# A helical minibinder against the protease Prp

The binder covered a largely helical face of the ribosomal processing cysteine protease Prp from a Tissierellia bacterium. This surface combined aliphatic side chains and tyrosines with scattered polar and acidic groups. All structures and outcomes described here were computed, with every statement about binding resting on a predicted interface and none on a measurement.

Target sequence: MIKVVFEQEDDYILAFSSKGHAGLAAEGEDIVCAAVSALLFSVVNTLDHYRAMIDLRMSDKGYLRCEIKEGHRDKEIQAILQVAKVGIDSIVQEYSQYISVVVIDRRIMSC

Starting binder, 94 residues: MLSKKEKFKLILIVARNIAQALYFIAKDKGDKDEEEGAEKVIKFLDSNEDKPVDPELLDELLKLAKEFKKAFEKFGLDSIFFDEFIEAIKKLKK

In silico complex, binder last:
Amino acid sequence: MIKVVFEQEDDYILAFSSKGHAGLAAEGEDIVCAAVSALLFSVVNTLDHYRAMIDLRMSDKGYLRCEIKEGHRDKEIQAILQVAKVGIDSIVQEYSQYISVVVIDRRIMSC
Amino acid sequence: MLSKKEKFKLILIVARNIAQALYFIAKDKGDKDEEEGAEKVIKFLDSNEDKPVDPELLDELLKLAKEFKKAFEKFGLDSIFFDEFIEAIKKLKK
């Protein structure tokens, strides 16, 4: 099962990650892995093009994490992040046996 | 195991999201031709959302996936992740 996590603060997305692609591909459903990868990497590339300050982590085992280091509340950056969120939600609606999504609300505890 | 119809619907969802990403890139670059092209792709995908799978439509999706790869390359962006997506569509056509 592919697991996708979106992290947000005050309803603003600031990071997303995915894992579990290698296990699903071994089960013979490689199109789901290819589809999710194409969607998420398209969004990563769009964020990079907009010169978002991103921290990108990847592994050979299909783990991906993209975090916006600064300016994630920018209107255009949020619109791009919503492409990923809407896309993953659309996939989960019909393919829930292969993919799940979790939203984590993060907050800066500094005052 | 996903059916052919289920795999087809997944391709439509992903293609629509990729077209949306290209729209943002084209708009930022001021490339009106690519921006309009992305909008036309989104309309095409939306109009085919509920249609039955047929070989001609699968050929169009394969062409579209290859065009996505070319568009990312045109903008100097990493396009290698499209290769597995393209191969998955080829397998579905068989």
């Amino acid at each position: 099962m592919i697991k996708v996590v979106f992290e947000q603060e005050d309803d603003y997305i600031l990071a997303f990650s995915s894992k579990g692609h290698a296990g699903l591909a071994a089960e013979g459903e490689d199109i789901v892995c290819a589809a999710v990868s194409a969607l998420l990497f398209s969004v990563v590339n769009t964020l990079d093009h907009y010169r978002a300050m991103i921290d990108l982590r990847m592994s050979d085992k299909g783990y991906l994490r993209c975090e916006i280091k600064e300016g994630h509340r920018d209107k255009e950056i949020q619109a791009i992040l919503q492409v990923a969120k809407v896309g993953i939600d659309s996939i989960v609606q019909e393919y829930s046996q292969y993919i799940s999504v979790v939203v984590i609300d993060r907050r800066i505890m500094s005052c | 195991m996903l059916s052919k119809k289920e795999k087809f619907k997944l391709i439509l969802i992903v293609a629509r999201n990729i077209a949306q990403a290209l729209y943002f890139i084209a708009k930022d670059k001021g490339d009106k031709d690519e921006e309009e092209g992305a909008e036309k792709v989104i309309k095409f995908l939306d109009s085919n959302e509920d249609k039955p799978v047929d070989p001609e439509l699968l050929d169009e999706l394969l062409k579209l996936a290859k065009e996505f790869k070319k568009a990312f390359e045109k903008f100097g962006l990493d396009s290698i992740f499209f290769d597995e997506f393209i191969e998955a569509i080829k397998k579905l056509k068989k």

The binder's first helix ran along this face, with its Leu10 against target Ile31, Val32, Ala35, Ile91 and Tyr95, and its Phe24 against target Tyr50, Ala79, Ile80 and Val83. The fourth helix and the loop before it covered an adjacent strip. Each variant was made from, and compared with, the best design so far, called the current lead. Substitutions were always in the binder.

## 1. Leu77 to Ser and Ala88 to His

Loop residue Leu77 lay against target Asn45, and Ala88, in the fourth helix, touched target Ile31. With serine and histidine in their places, predicted affinity increased, and the variant became the current lead.

Ser77 kept the Asn45 contact and hydrogen-bonded to target His49, while His88 extended across target Glu29, Asp30 and Ile31. Both probably suited these partly polar surroundings, although their contributions could not be separated. The gain came despite the loss of a salt bridge between binder Lys91 and target Asp30.

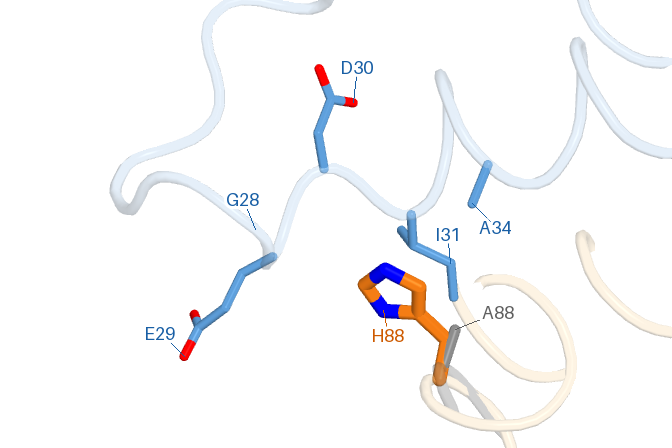
Ala88 to His near target Glu29, Asp30 and Ile31, with the old side chain in gray, the new one in orange and target residues in blue. Only one of the repeated predictions is pictured each time, with dashes for its possible hydrogen bonds; only those that persist from model to model count as bonds in the text.

## 2. Ser77 to Lys

Ser77, the contact for target Asn45 and His49, was replaced by lysine. This substitution was predicted to boost binding and was carried forward.

Lys77 rested against both residues and formed a salt bridge with target Asp48. Lysine offers a hydrocarbon stem for packing and a charged tip with a long reach, and that combination likely outweighed the serine's lost hydrogen bond.

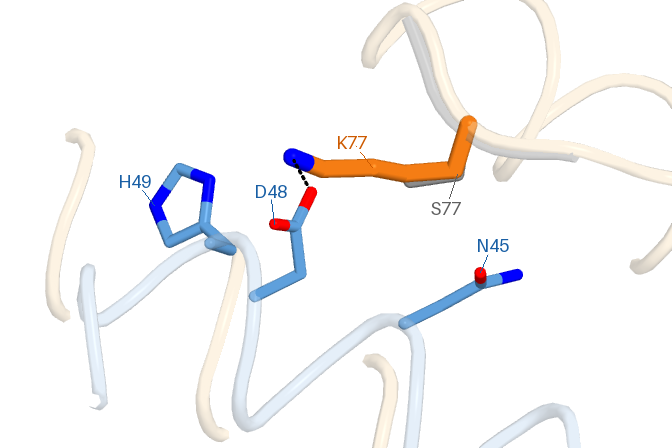
Ser77 to Lys beside target Asn45, Asp48 and His49.

## 3. Ile25 to Leu and Phe85 to Met

Ile25, in the first helix, packed against target Thr46 and His49, and Phe85, in the fourth, covered target Ala35 and Ala38. Exchanging them for leucine and methionine left predicted affinity essentially unchanged, so the current lead stood.

Leu25 kept the same partners, while Met85 shifted to target Ala34 and Ala35. Both sites apparently accepted another nonpolar side chain of comparable size.

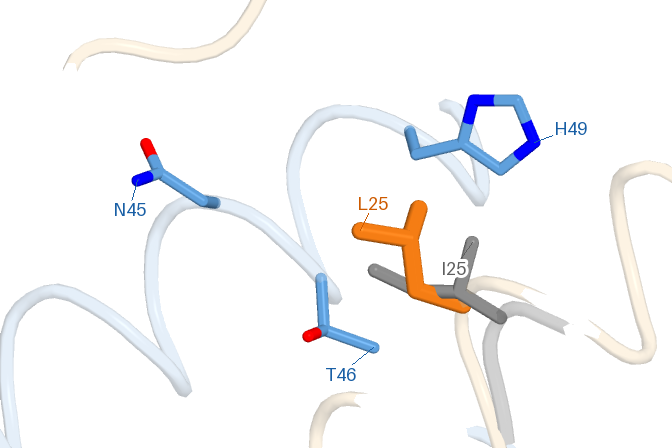
Ile25 to Leu near target Asn45, Thr46 and His49.

## 4. Asn17 to Gln and Ile18 to Ser

Midway along the first helix, Asn17 touched target Leu39 and Gly87, and Ile18 touched target Ala38 and Ser42. The variant with glutamine and serine here was predicted to bind about as well as the current lead and was not kept.

The longer Gln17 added packing on target Val83 and a hydrogen bond to its backbone, whereas Ser18 only grazed the isoleucine's partners. A gain at one position may have offset a loss at the other.

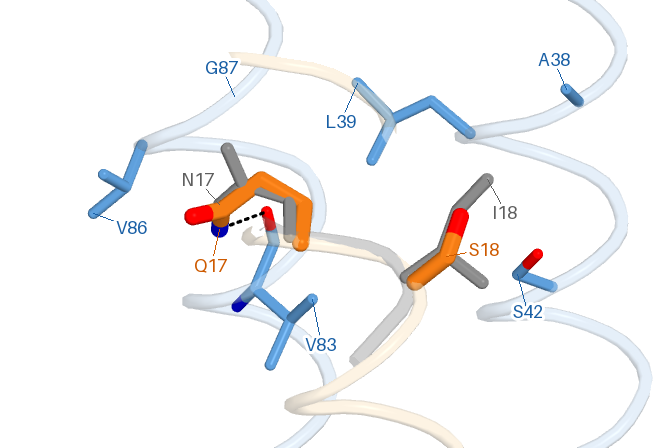
Asn17 to Gln and Ile18 to Ser facing target Ala38, Leu39, Ser42, Val83 and Gly87.

## 5. Ile25 to Thr and Asp78 to Asn

Threonine replaced Ile25, which lay on target Thr46 and His49, and asparagine replaced loop residue Asp78, which made a backbone hydrogen bond with target Asn45. Predicted affinity fell, and both substitutions were dropped.

Asn78 preserved the backbone bond. Thr25 still touched His49 but traded packing on Thr46 for a hydrogen bond, and binder Phe24 and Phe81 also lost some packing. Since leucine had been tolerated at position 25, reduced nonpolar bulk was a plausible cause, though the removed charge at 78 could also have mattered.

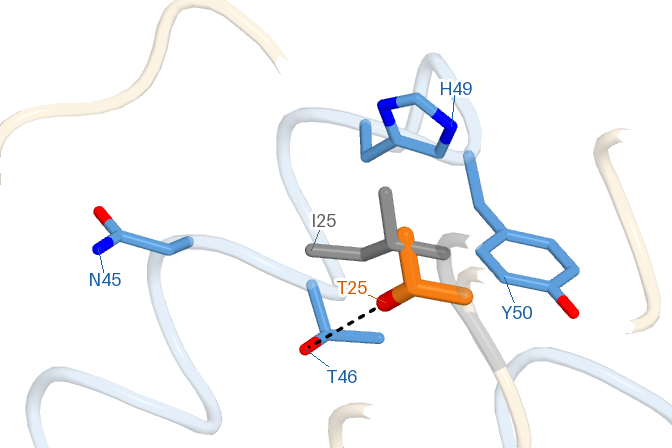
Ile25 to Thr beside target Thr46 and His49.

## 6. Leu10 to Phe and Asn17 to Asp

Leu10, seated in the target's hydrophobic cluster around Ile91 and Tyr95, became phenylalanine. Asn17, against target Leu39 and Gly87, became aspartate. The pair was predicted to diminish binding and was set aside.

Phe10 retained all the leucine's partners, and Asp17 kept Leu39 while hydrogen-bonding to the Gly87 backbone, so these contacts offered no clear explanation. Crowding by the ring or the cost of shielding a carboxylate from water could have been responsible.

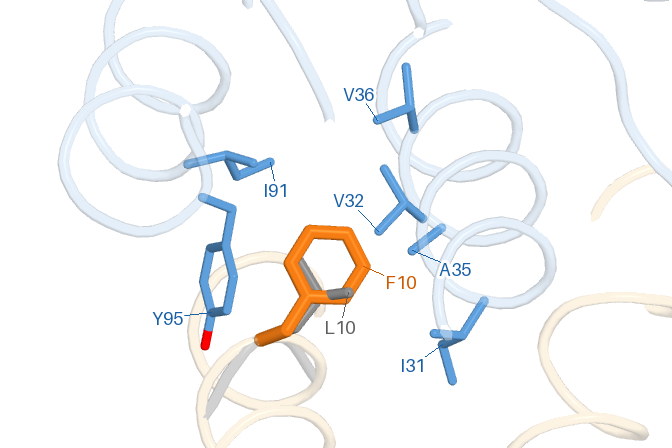
Leu10 to Phe among target Ile31, Val32, Ala35, Ile91 and Tyr95.

## 7. Glu6 to Ile, Asp28 to Gln and Glu84 to Ile

Three acidic residues were replaced, Glu6 and Glu84 by isoleucine and Asp28 by glutamine. Glu6 had made a backbone hydrogen bond with target Tyr95, and Glu84 had touched target Ala34. Asp28 had hydrogen-bonded to target His49 while lying against it and Tyr50. Predicted affinity decreased sharply, leaving the current lead in place.

Yet Ile6 added packing on Tyr95, Gln28 kept the aspartate's interactions, and Ile84 moved to target Leu24. Modest packing losses at binder Phe81 and Phe82 hardly explained so large a drop. Replacing charged helix residues with β-branched isoleucines may have unsettled the binder itself.

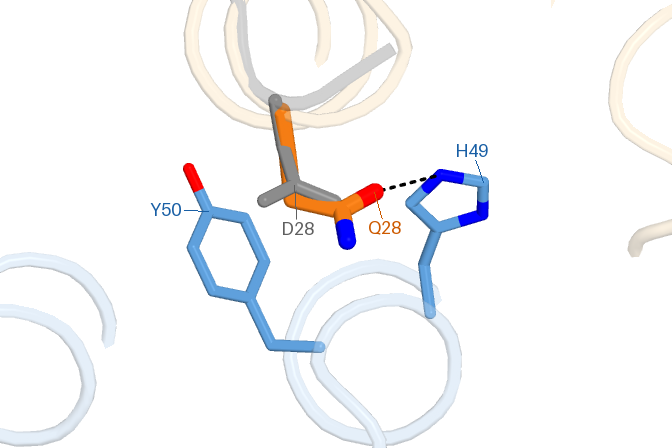
Asp28 to Gln next to target His49 and Tyr50.

## 8. His88 to Asp

His88, which now spanned target Asp30 and Ile31, was changed to aspartate. The variant was predicted to bind more weakly, and histidine stayed.

Asp88 touched only Ile31, and binder Phe85 lost its contact with target Ala35. The shorter side chain covered less surface and brought negative charge toward an acidic stretch of the target, both likely disadvantages.

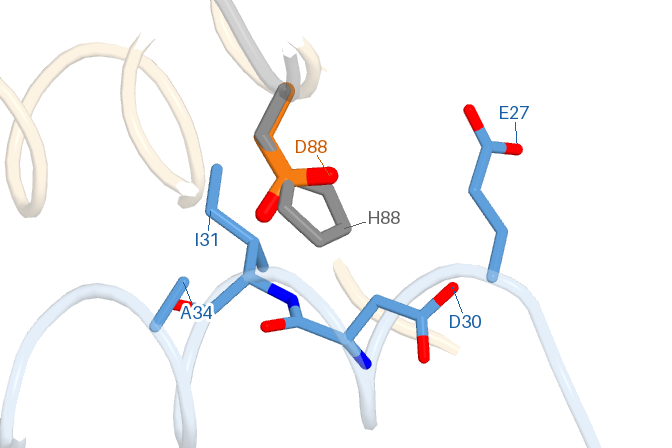
His88 to Asp near target Glu27, Asp30 and Ile31.

## 9. Ala21 to Leu, Phe72 to Ile and Asp78 to Asn

Ala21, in the first helix, touched target Ser42; Phe72, in the third, lay on target Ser42 and Asn45; and Asp78 made its backbone bond with Asn45. With leucine, isoleucine and asparagine at these respective positions, predicted affinity held roughly steady. The current lead was retained.

Leu21 additionally reached target Val43, Thr46 and Val83, Ile72 and Asn78 each added a hydrogen bond with Asn45, and Asn78 met target Phe41. However, binder Gln20 and Asp28 lost packing on Val83 and His49, respectively. The new contacts may simply have displaced existing ones.

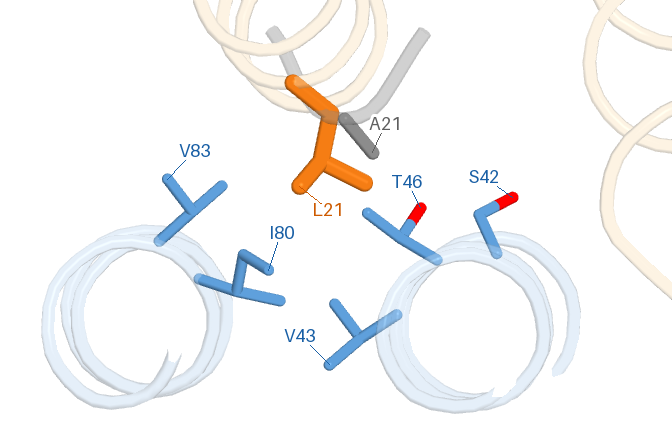
Ala21 to Leu facing target Ser42, Val43, Thr46 and Val83.

## 10. Ile80 to Ala

Ile80, in the fourth helix, had no persistent contact with the target. When it was shortened to alanine, predicted affinity rose, giving a new current lead.

Ala80 made no lasting contact either. Elsewhere, binder Ile18 gained packing on target Leu39, and binder Phe81 lost it on target Asn45. The effect was presumably indirect, perhaps reflecting alanine's strong preference for helices.

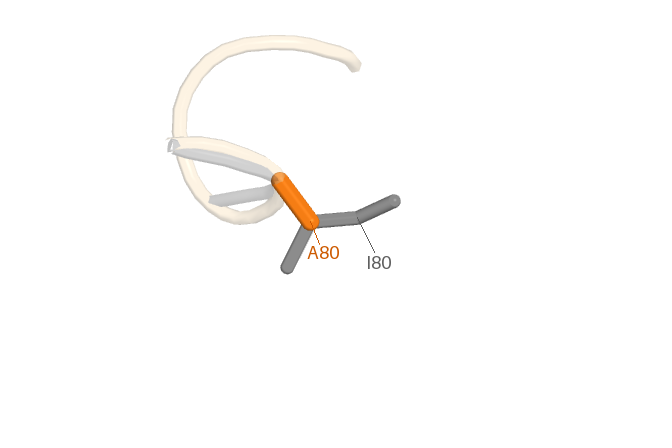
Ile80 to Ala, with no target residue close enough to be drawn.

## 11. Lys29 to Phe and Phe82 to Tyr

Lys29, in the first helix, rested on target His49, and Phe82, in the fourth, on target Ala38. Substituting phenylalanine and tyrosine was predicted to diminish binding, so neither was adopted.

Phe29 still touched His49, and Tyr82 kept Ala38 while adding a hydrogen bond to target Ser42. Binder Ile18, however, lost its packing on target Leu39 and Ser42. The larger tyrosine may have crowded it, though the loss of the lysine's charge could equally have contributed.

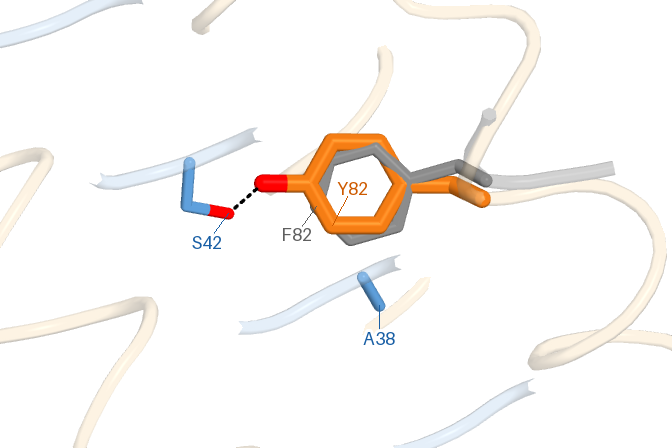
Phe82 to Tyr beside target Ala38 and Ser42.

## 12. Ile18 to Met, Asp28 to Glu and His88 to Gly

Methionine replaced Ile18, then against target Ala38, Leu39 and Ser42. Glutamate replaced Asp28 beside target His49 and Tyr50, and glycine replaced His88 over target Asp30 and Ile31. Predicted affinity decreased, and the variant was discarded.

Glu28 reproduced the aspartate's contacts, but Met18 and Gly88 made only glancing ones. Glycine also tends to destabilize helices. The result agreed with the earlier cost of removing His88, without isolating it.

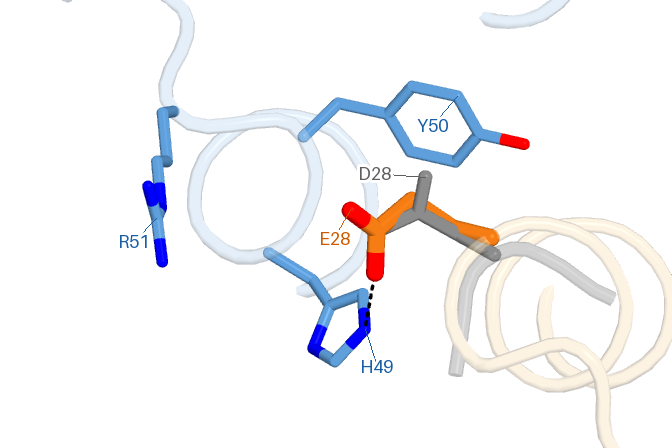
Asp28 to Glu near target His49, Tyr50 and Arg51.

## 13. Asp28 to Ile, Phe81 to Gln and Phe85 to Trp

Asp28, the hydrogen-bond partner of target His49, became isoleucine. Phe81, on target Ala38, Phe41 and Ser42, became glutamine, and Phe85, on target Ala35 and Ala38, became tryptophan. This variant was predicted to bind far more weakly and went no further.

Ile28 could not hydrogen-bond to His49 and touched only target Tyr50, which also lost its backbone bond with binder Phe24. Gln81 lay against target Ser37 and Phe41, while Trp85 spread onto target Ile31 and Ala34. The missing hydrogen bonds and the bulky indole were both plausible causes.

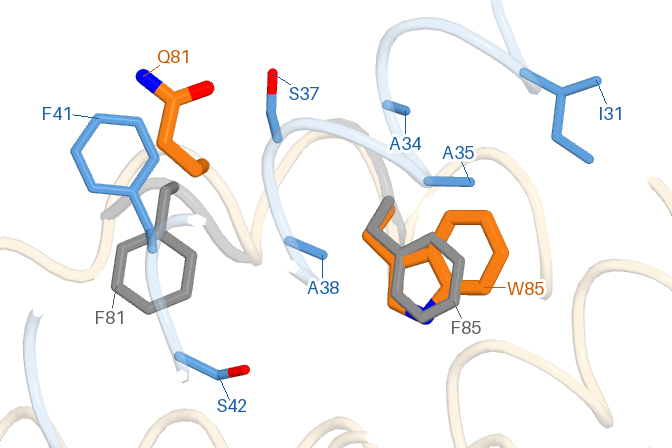
Phe81 to Gln and Phe85 to Trp along target Ile31, Ala34, Ala35, Ser37, Ala38 and Phe41.

## 14. Leu10 to Tyr, Ala21 to Lys and Asp28 to Glu

Along the first helix, tyrosine replaced Leu10 in the target's hydrophobic cluster, lysine replaced Ala21 opposite target Ser42, and glutamate replaced Asp28 at target His49 and Tyr50. Predicted affinity fell steeply, and the current lead remained.

No reliable bound arrangement emerged, so new contacts could not be assigned. Forcing a hydroxyl and a long charged side chain into largely nonpolar sites may have prevented the helix from seating.

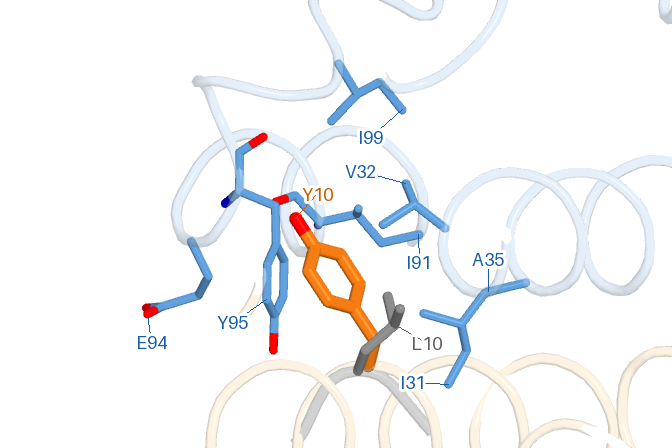
Leu10 to Tyr, overlaid on the current lead's pose, among target Ile31, Val32, Ala35, Ile91 and Tyr95.

## 15. Ile13 to Glu, Phe24 to Leu and Asp78 to Gly

Ile13 touched target Ser90, Phe24 lay against target Tyr50, Ala79, Ile80 and Val83, and Asp78 made its backbone bond with target Asn45. Changing them to glutamate, leucine and glycine was predicted to diminish binding greatly, and none was retained.

Glu13 sat near the like charge of target Glu94. Leu24 kept a backbone bond with Tyr50 but packed only on Ile80, and Gly78 lost the Asn45 bond, merely brushing target Phe41. Repulsion, poorer filling and a looser loop could each have contributed.

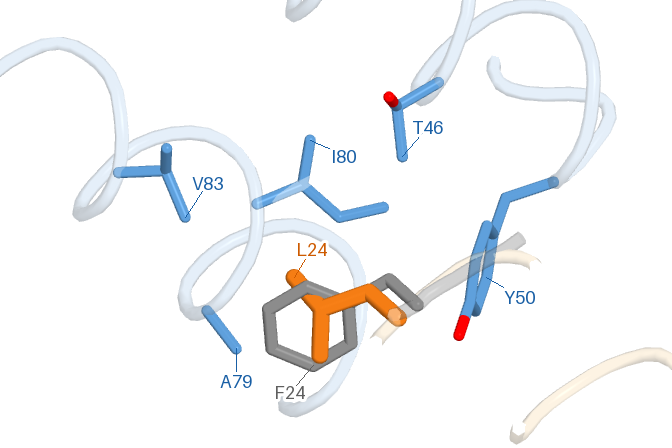
Phe24 to Leu among target Tyr50, Ala79, Ile80 and Val83.

## 16. Phe75 to Ala, Phe81 to His and Phe82 to His

Phe75, in the third helix and without a stable target contact, became alanine. Histidines replaced Phe81, on target Ala38, Phe41 and Ser42, and Phe82, on target Ala38. The variant was predicted to bind more tightly and took over as the current lead.

His81 stayed against Phe41 and hydrogen-bonded to target Ser37, His82 hydrogen-bonded to Ser42, and Ala75 remained off the interface. Compact polar rings probably suited this serine-bearing strip, although no substitution could be credited alone. Tyr82 had also bonded to Ser42 in a variant with lower predicted affinity, so that bond was no guarantee.

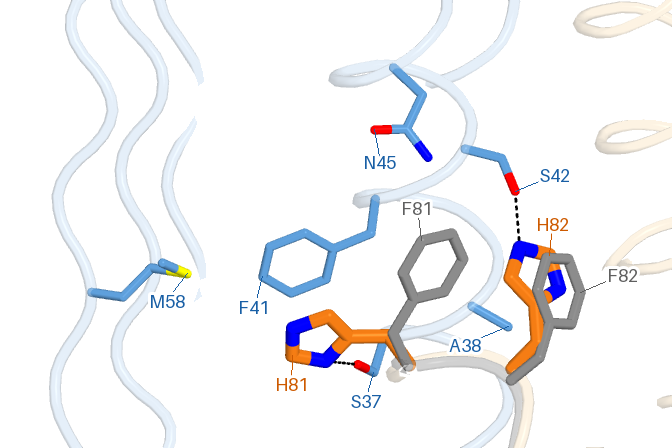
Phe81 to His and Phe82 to His beside target Ser37, Ala38, Phe41 and Ser42.

## What the predictions favored

Variant 16 was the best design overall, with a confidently modelled interface and predicted affinity far above that of the start. It carried Ala75, Lys77, Ala80, His81, His82 and His88.

Final binder: MLSKKEKFKLILIVARNIAQALYFIAKDKGDKDEEEGAEKVIKFLDSNEDKPVDPELLDELLKLAKEFKKAFEKAGKDSAHHDEFIEHIKKLKK

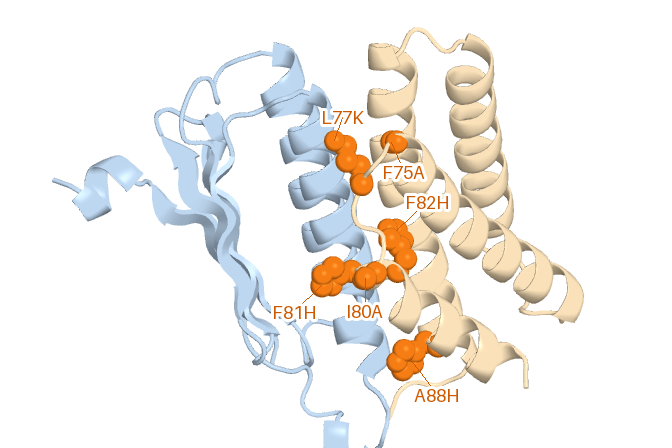
The final complex, with the target in pale blue, the binder in pale orange and side chains that differ from the start as orange spheres.

The predictions favored leaving the first helix intact: Leu10 in the target's hydrophobic cluster, Phe24 across target Tyr50 and Val83, an aliphatic residue at 25, and Asp28 bonded to target His49. These preferences came from combined substitutions and remained tentative.

The gains lay around the fourth helix and its preceding loop. Single substitutions supported lysine at 77, reaching target Asp48, alanine over isoleucine at 80, and histidine over aspartate at 88. Histidines at 81 and 82, facing target Ser37 and Ser42, were favored together with Ala75, and position 85 accepted phenylalanine or methionine.

Features to avoid, judging from variants predicted to bind more weakly, were acids near target Asp30 or Glu94, larger rings at binder positions 10 and 85, lysine at 21, a smaller residue at 24, and glycine at 78 or 88.